# Mutating a minibinder against a DUF4268 protein

The target is a DUF4268 domain-containing protein from Bacteroidota.

Target sequence: MYPKATASRIRQQFFTIFGQYMSPVPSSDGEKINWINYRTGIRNIFFRIETPNRGCSIGITITHPVTEVRIKMYERLLALYPVLEQEPDTTWVAEKDVGDENGKPVCRLADRLEGVSILNENDWPVIISFLKPRLVALDSFWSMVKPQFDEFNQ

Starting binder: NKKKLSKTERAQIKKERQKIVYEFIYENSEEVLKLLAKIAIQFFKLTKEASKKGKPKKAKRYRKRFFYISRIYVRVLEKKREREAKQ

Modelled complex:
């Protein structure tokens, strides 16, 4: 078990390496993008990679503060879900009402890898092999469906 | 003698045609929605293939067809859900 400060440093090291690994990968539109700080172009929609002490996850998080709008965005995302499924062995789990790290309600569509820890460097190759194809798939999906969410940008 | 339509008249005809399409899909919704989803997925795949092959003109056409079909699909699902919520 690592101290909290050491665990934070290890996570920073992981995302630095993962960002460098992803930097030569073009988006589905052929552009150079920041994969770690992905910009969806829609306010309150984010690609989020979560790295708790055990497991990791990647997905889409909808954070709109007005519940009616957040649910409408979520329902539209779910309607388009059949388009998302591109990689074998993916299991995207939809959560209509969950708390973020601060307890604020969000909607989430994410896939999770169990049995790994970002704090164990021996797990990093498996974690990267899980994250990269899913991040590329999310970008490919989003490049096609983003215009359906343009009305939510105020 | 063929009447030339104004811009306003053409816009109204498009709106009426769109309404008829949505009403037909709603009345036949489960099977039609399954078909629309399958068609949208095919255009998604065709767009990706065209982009990988360096054929941007084809990719743009397939992307437009994807948007059109998926928008109908989403709109019909949203209307179906609104009607069910009022019952």
């Amino acid at each position: 078990m690592y101290p909290k400060a050491t665990a934070s440093r290890i996570r920073q090291q992981f995302f630095t390496i993962f960002g460098q690994y992803m930097s030569p990968v073009p988006s589905s539109d052929g552009e150079k993008i920041n994969w770690i700080n992905y910009r969806t172009g829609i306010r309150n929609i984010f690609f989020r990679i979560e790295t708790p002490n055990r497991g990791c996850s990647i997905g889409i998080t909808i954070t709109h503060p007005v519940t009616e709008v957040r649910i409408k965005m979520y329902e539209r995302l779910l309607a388009l879900y059949p388009v998302l499924e591109q990689e074998p062995d993916t299991t995207w789990v939809a959560e209509k009402d969950v708390g973020d790290e601060n307890g604020k309600p969000v909607c989430r569509l994410a896939d999770r890898l169990e049995g790994v820890s970002i704090l164990n460097e021996n797990d990093w190759p498996v974690i990267i092999s899980f994250l990269k194809p899913r991040l590329v798939a999310l970008d490919s999906f989003w490049s096609m469906v983003k215009p359906q969410f343009d009305e939510f940008n105020q | 003698n063929k009447k030339k339509l104004s811009k306003t008249e053409r816009a109204q005809i498009k709106k009426e045609r769109q309404k008829i399409v949505y009403e037909f899909i709603y009345e036949n919704s489960e099977e039609v929605l399954k078909l629309l989803a399958k068609i949208a997925i095919q255009f998604f795949k065709l767009t990706k293939e065209a982009s990988k092959k360096g054929k941007p003109k084809k990719a743009k056409r397939y992307r437009k067809r994807f948007f059109y079909i998926s928008r109908i699909y989403v709109r019909v699902l949203e209307k179906k859900r609104e009607r069910e919520a009022k019952q």

All structures and binding effects here come from computer prediction, not measurement.

## 1. T47I and R81K

Binder T47, on helix 1, rests against target M144, while R81, on helix 2, forms a salt bridge with target E75. T47I with R81K may make the binder less potent than the starting design, which remains the running best.

Both new side chains keep those partners, but binder R63 loses its packing on M144. The bulkier isoleucine might disturb that neighbor, though the mutations cannot be judged separately.

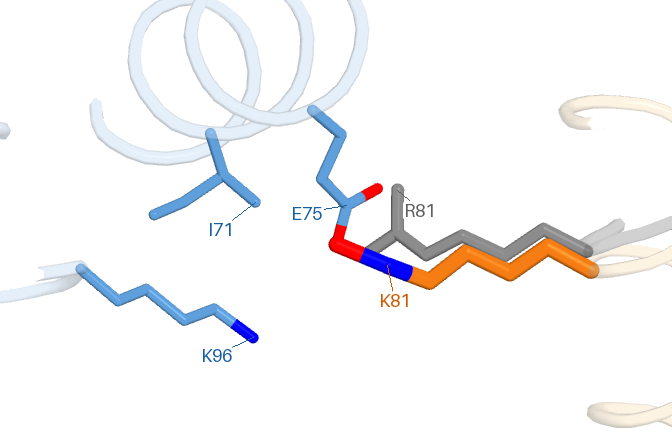
R81K near target I71, E75 and K96, with the old side chain gray, the new one orange and target residues blue. Each close-up shows one of several predicted models, with close polar atoms joined by dashes; the text counts only contacts that most of the models share.

## 2. I41V and V74A

Binder I41 (helix 1) touches target P82, and V74 (helix 2) lies against target R76 and L80. The predicted outcome of I41V with V74A is a large loss in binding.

V41 now meets target V83 and Q86, and A74 meets target A79. Other contacts shuffle, and binder S70 loses its hydrogen bond to target Q148. Shrinking a hydrophobic side chain on each helix probably changes how the binder seats itself.

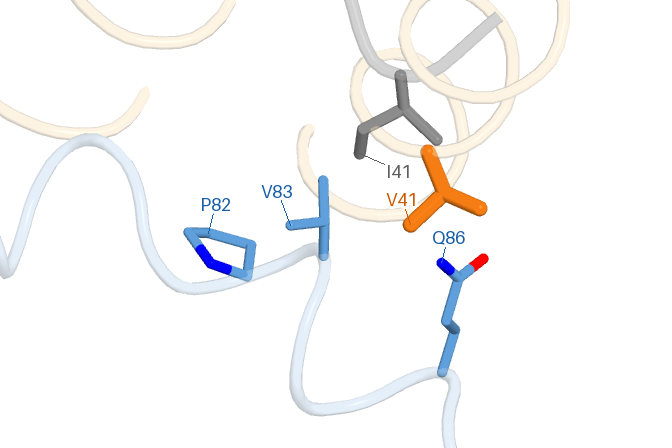
I41V beside target P82, V83 and Q86.

## 3. F44L and R63E

Binder F44 (helix 1) covers target V83, S140 and M144. R63 (helix 2) leans on M144 and hydrogen bonds to the target's S143 backbone. When F44L and R63E are introduced, predicted binding is greatly weakened.

No reliable bound arrangement emerges, so there are no new contacts to read. Leucine covers less surface than phenylalanine, and glutamate brings negative charge near target D29, but either explanation is a guess.

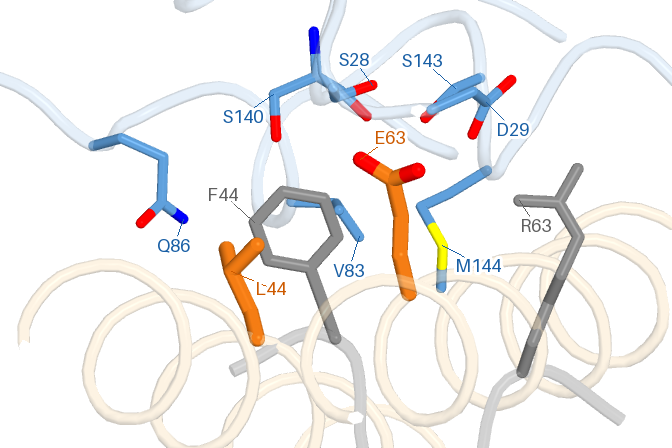
F44L and R63E, laid onto the earlier design's pose, near target D29, V83, S140, S143 and M144.

## 4. F44Y and R63K

The same binder residues, which share target M144, now become tyrosine and lysine. On this prediction, F44Y with R63K would make binding stronger, and the mutant becomes the running best.

Y44 keeps the ring's packing, adds target Q86 and hydrogen bonds to target E87. K63 retains arginine's contacts while gaining a salt bridge to target D29 and a hydrogen bond to the S143 side chain. Both seem to add polar partners without giving up hydrophobic cover.

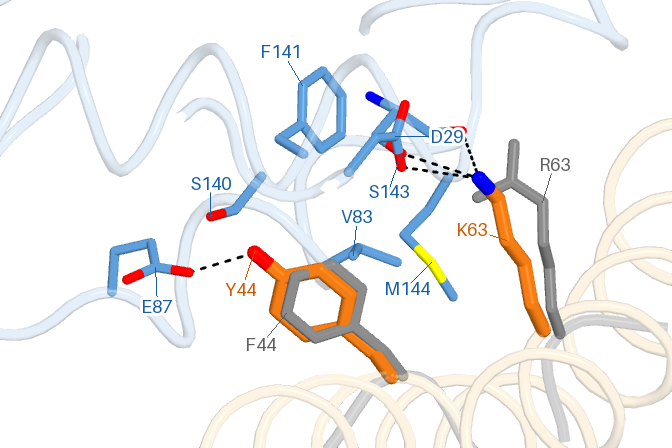
F44Y and R63K with target D29, V83, E87, S140, S143 and M144.

## 5. Y44F and V74I

Binder Y44 reaches target E87 through its hydroxyl, and V74 sits on target R76 and L80. The Y44F and V74I changes seem to hurt predicted binding.

F44 holds only target V83 and M144, and binder K63 loses its bond to the target's S143 side chain. I74 keeps valine's partners and adds target Q148. The missing hydroxyl is the likelier cause, although it is not tested alone.

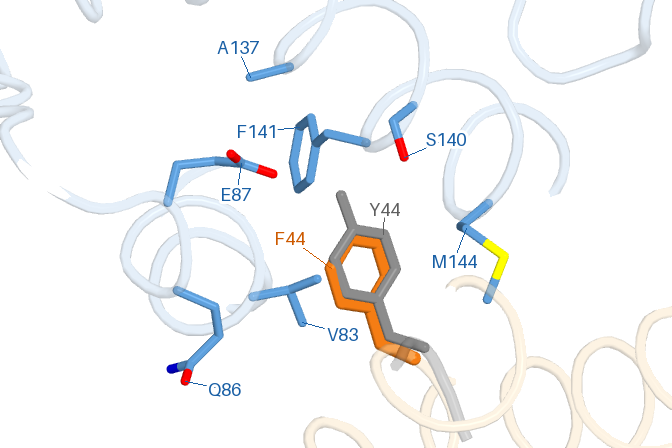
Y44F among target V83, Q86, E87, S140 and M144.

## 6. A37L, K55D and R71T

Binder A37 (helix 1) and K55 (in the loop) have no stable target contact, and R71 (helix 2) only grazes target Q148. A37L, K55D and R71T may together render the binder more potent, and all three pass into the running best.

L37 reaches target P82, binder I41 picks up target V83, and T71 hydrogen bonds to Q148. D55 makes no lasting contact. A wider hydrophobic patch and a short, well-placed hydroxyl are both plausible contributors.

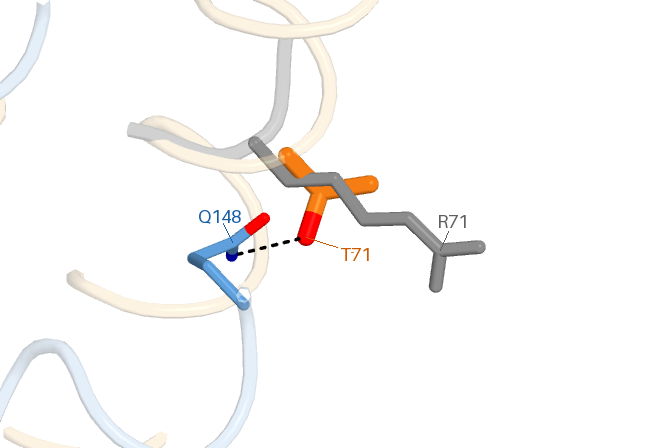
R71T beside target Q148.

## 7. V32A, S51K and R83K

Binder S51 (helix 1) brushes target S28, while V32 (helix 1) and R83 (helix 2) have no regular partner. The computed outcome of V32A, S51K and R83K is essentially no change, so they are not kept.

K51 packs against S28, bonds to its backbone and forms a salt bridge with target D29. The other two still make no contact. Perhaps the new pairing earns little because binder K63 already engages D29.

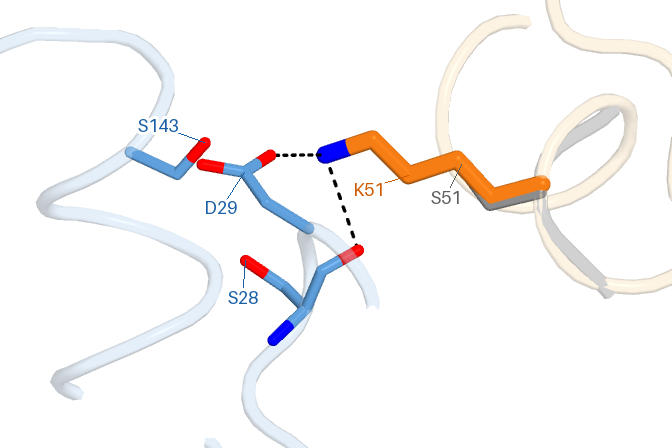
S51K near target S28, D29 and S143.

## 8. L37D and K48P

On binder helix 1, L37 covers target P82 and K48 forms a salt bridge with target E87. With L37D and K48P in the running best, modelled binding is much weaker.

D37 hardly reaches P82, P48 loses the bridge, and binder I41 lets go of target P82 and V83. Aspartate is a poor match for a nonpolar ring, and proline, lacking a backbone NH, probably distorts the helix.

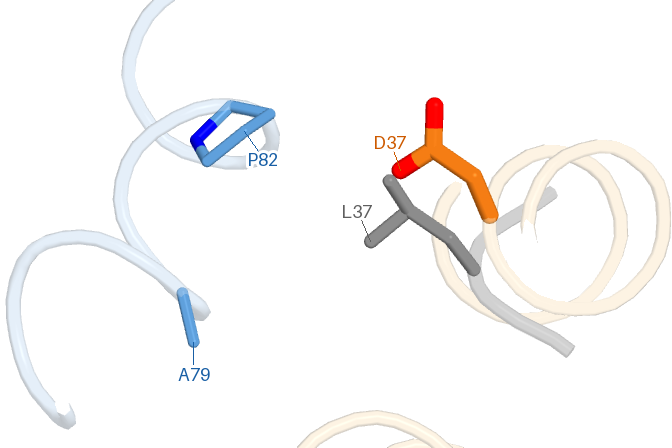
L37D near target A79 and P82.

## 9. S51T, S70V and T71S

Binder S70 and T71, on helix 2, both hydrogen bond to target Q148, and S51 skims target S28. On this prediction, S51T, S70V and T71S would make binding no different.

V70 packs against Q148 instead, S71 scarcely touches it, and T51 behaves like serine. Binder V74 also shifts from target L80 to Q148. Packing apparently can stand in for these hydrogen bonds.

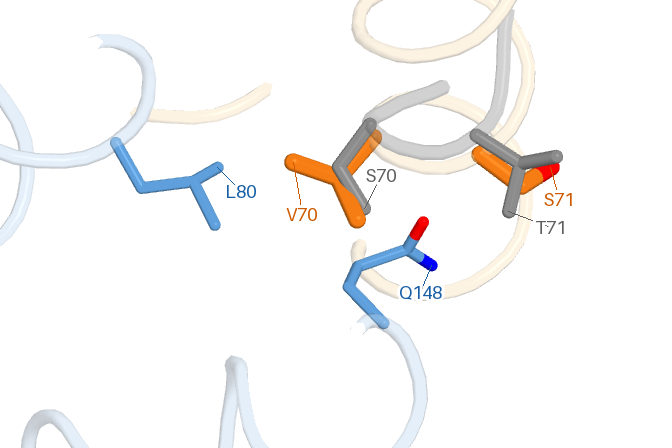
S70V and T71S with target L80 and Q148.

## 10. V21S, T71S and V74L

Binder V21 (helix 1) is off the interface, T71 bonds to target Q148, and V74 contacts target R76 and L80. The V21S, T71S and V74L changes seem to do little to predicted binding.

S21 stays out of contact, and this time S71 preserves the hydrogen bond. L74 keeps valine's partners and extends to Q148, suggesting room for a larger aliphatic group but little reward.

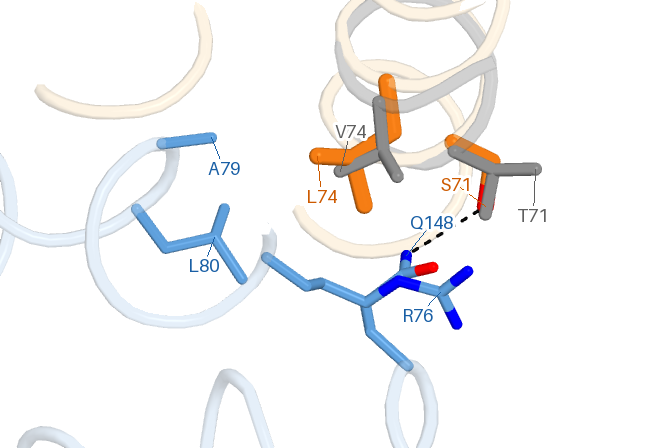
V74L and T71S with target R76, A79, L80 and Q148.

## 11. K48P, F66W and E82P

Binder F66 (helix 2) nestles against target V83, M144 and V145, K48 pairs with target E87, and E82 (helix 2) has no partner. K48P, F66W and E82P may leave the binder far less potent than the running best.

W66 adds target L80 and a bond to the M144 backbone, but the E87 bridge disappears and binder I41 and Y44 lose packing. P82 on the binder touches nothing steadily. A proline in each helix is a likely problem, which obscures tryptophan's effect.

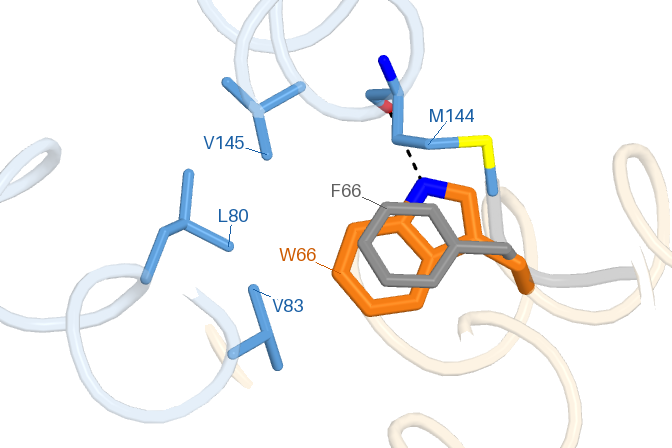
F66W against target L80, V83, M144 and V145.

## 12. F66W, S70Y and T71S

Binder F66 occupies the target's V83, M144 and V145 patch, with S70 and T71 holding target Q148 about a turn along. The predicted outcome of F66W, S70Y and T71S is a steep loss.

W66 again reaches target L80 and the M144 backbone but leaves V145. Y70 packs on L80 and V83 and bonds to the target backbone at A79 and L80, while binder Y73 loses its own bond to A79. S71 barely reaches Q148. Since T71S appears in neutral mutants, crowding by the larger rings is the better guess.

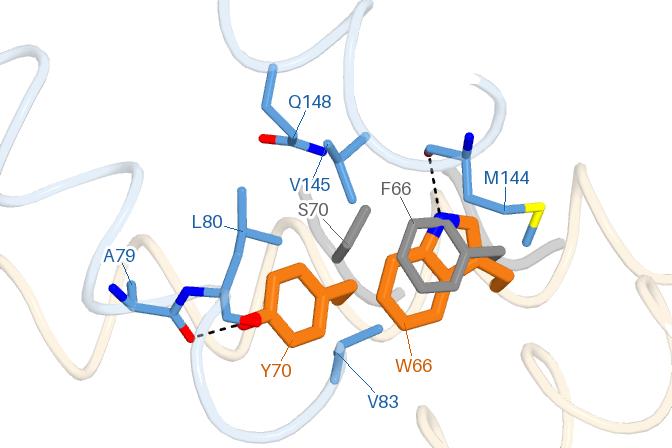
F66W and S70Y with target A79, L80, V83, M144, V145 and Q148.

## 13. K19E and S51K

Binder K19 (helix 1) has no steady partner, and S51 lightly touches target S28. When K19E and S51K are introduced, predicted binding is left essentially unchanged.

E19 remains off the interface, and K51 again engages S28 and target D29. As in mutant 7, extra contacts at this edge bring no evident gain.

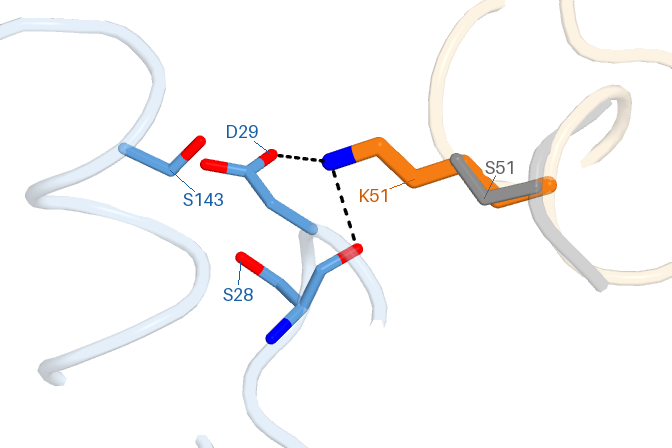
S51K beside target S28, D29 and S143.

## 14. Y44R, F67I and R81E

Binder Y44 spans the target from V83 to M144 and bonds to E87. F67 (helix 2) rests on target P147, and R81 pairs with target E75. On this prediction, Y44R, F67I and R81E would leave binding about the same.

R44 still packs on V83 and M144, bonds to the V83 backbone and forms a salt bridge with target E85. Binder K48 switches to E85 too. I67 keeps P147, while E81 loses its partner. Arginine may mimic tyrosine's nonpolar body and polar tip, and the E75 bridge looks dispensable here.

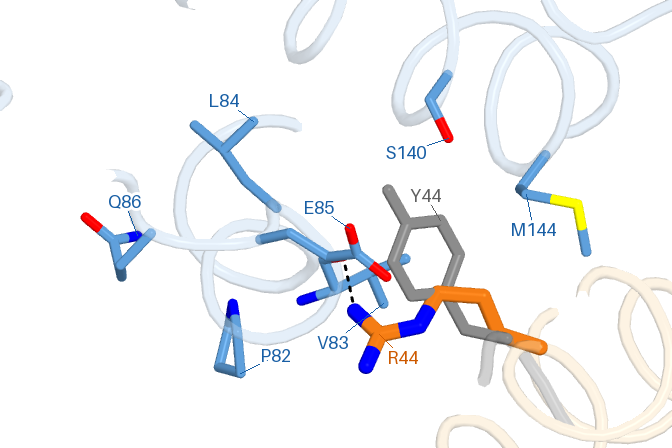
Y44R among target V83, E85, Q86, S140 and M144.

## 15. L37M, F43L and K63E

Binder L37 lies on target P82, F43 (helix 1) grazes target M144, and K63 engages target D29, S143 and M144. The L37M, F43L and K63E changes seem to make little difference to predicted binding.

E63 keeps only M144, and L43 loses contact. M37 adds target V83, and binder K48 trades target E87 for hydrogen bonds to S28 and S140, which might compensate. Glutamate at 63 is tolerable here, hinting that F44L matters in mutant 3.

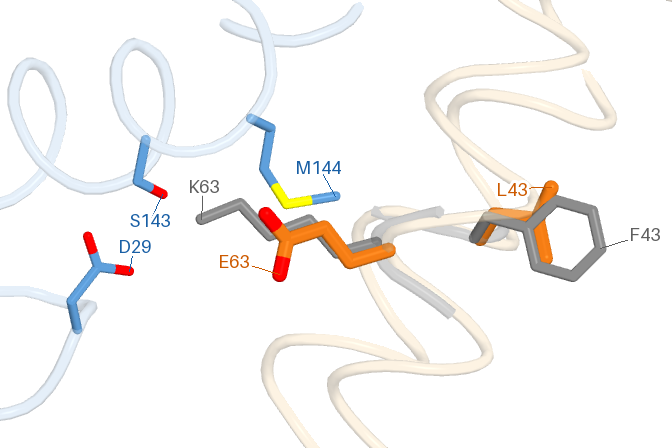
K63E and F43L near target D29, S143 and M144.

## 16. L37V, T47D and S51T

Along binder helix 1, L37 meets target P82, T47 meets target M144 and S51 brushes target S28. L37V, T47D and S51T may render the binder about as potent as the running best.

Each replacement keeps its partner. Valine seems sufficient for P82, and even aspartate is accepted at 47, suggesting that this position is not tightly buried.

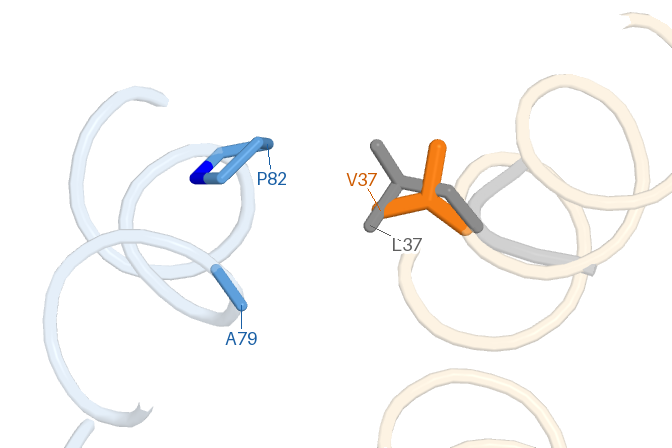
L37V beside target A79 and P82.

## 17. T47I, F66L and F67Y

Binder T47 touches target M144, F66 covers target V83, M144 and V145, and F67 lies on target P147. The expected outcome of T47I, F66L and F67Y is a loss in binding.

I47 and Y67 keep their partners, but L66 reaches only M144, and binder Y44 loses target S140 and F141. Leucine probably underfills the patch, though T47I also appears in the weaker mutant 1 and may share the blame.

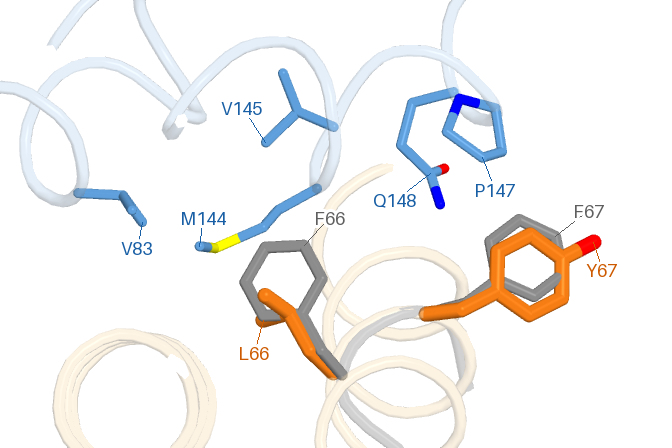
F66L and F67Y with target V83, M144, V145, P147 and Q148.

## 18. F67P and Y73I

On binder helix 2, F67 contacts target P147, while Y73 packs against target A79 and hydrogen bonds to its backbone. When F67P and Y73I enter the running best, predicted binding is weakened.

P67 leaves P147 and only grazes target Q148, and I73 barely reaches A79 and L80. Lost packing, the missing hydrogen bond and a mid-helix proline could all contribute.

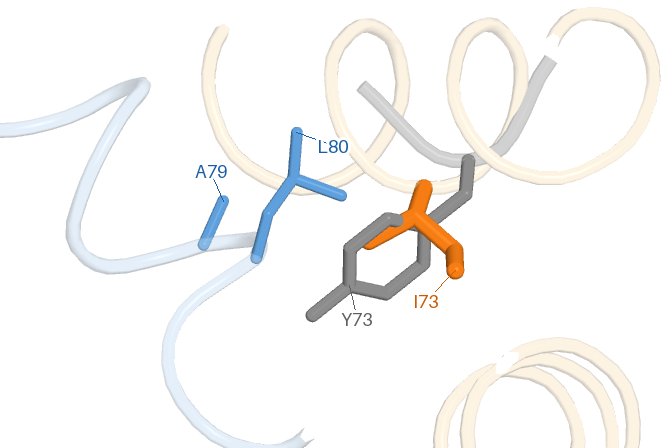
Y73I near target A79 and L80.

## What the predictions favor

The overall best is mutant 6, which carries A37L, F44Y, K55D, R63K and R71T and is predicted to bind more strongly than the start.

Final binder: NKKKLSKTERAQIKKERQKIVYEFIYENSEEVLKLLLKIAIQFYKLTKEASKKGDPKKAKRYKKRFFYISTIYVRVLEKKREREAKQ

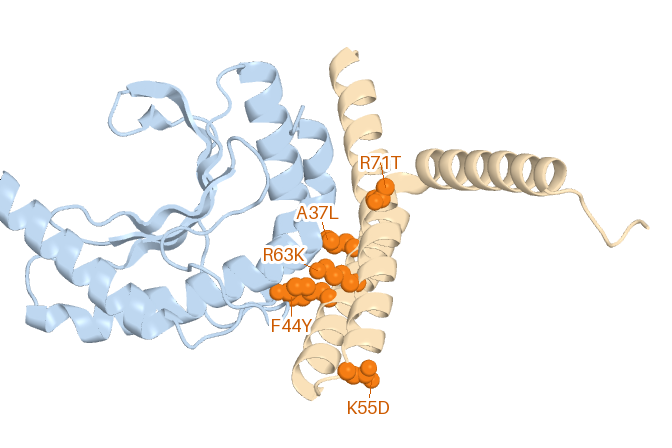
The final complex, with the target pale blue, the binder pale orange and side chains that differ from the start as orange spheres.

The predictions favor two intact helices covering the target's hydrophobic surface around A79, L80, P82, V83, M144 and V145. Binder position 66 does best with phenylalanine, and 44 with a long side chain that packs and ends in a polar group, tyrosine or possibly arginine. Positions 37, 41 and 74 suit aliphatic residues, 67 a hydrophobic group against target P147, and 73 a tyrosine against target A79. Small residues fit at 70 and 71, beside target Q148.

The charged rim appears more forgiving. The best design pairs binder K48, K63, E78 and R81 with target E87, D29, R76 and E75, respectively, but some of these bridges can go without a net predicted cost, and adding one from position 51 brings no gain.

The predictions disfavor helical prolines, aspartate at 37, shrinking 41 and 74 together, leucine at 44 or 66, large rings at both 66 and 70, and possibly isoleucine at 47. Every mutant combines mutations, so these preferences are inferences.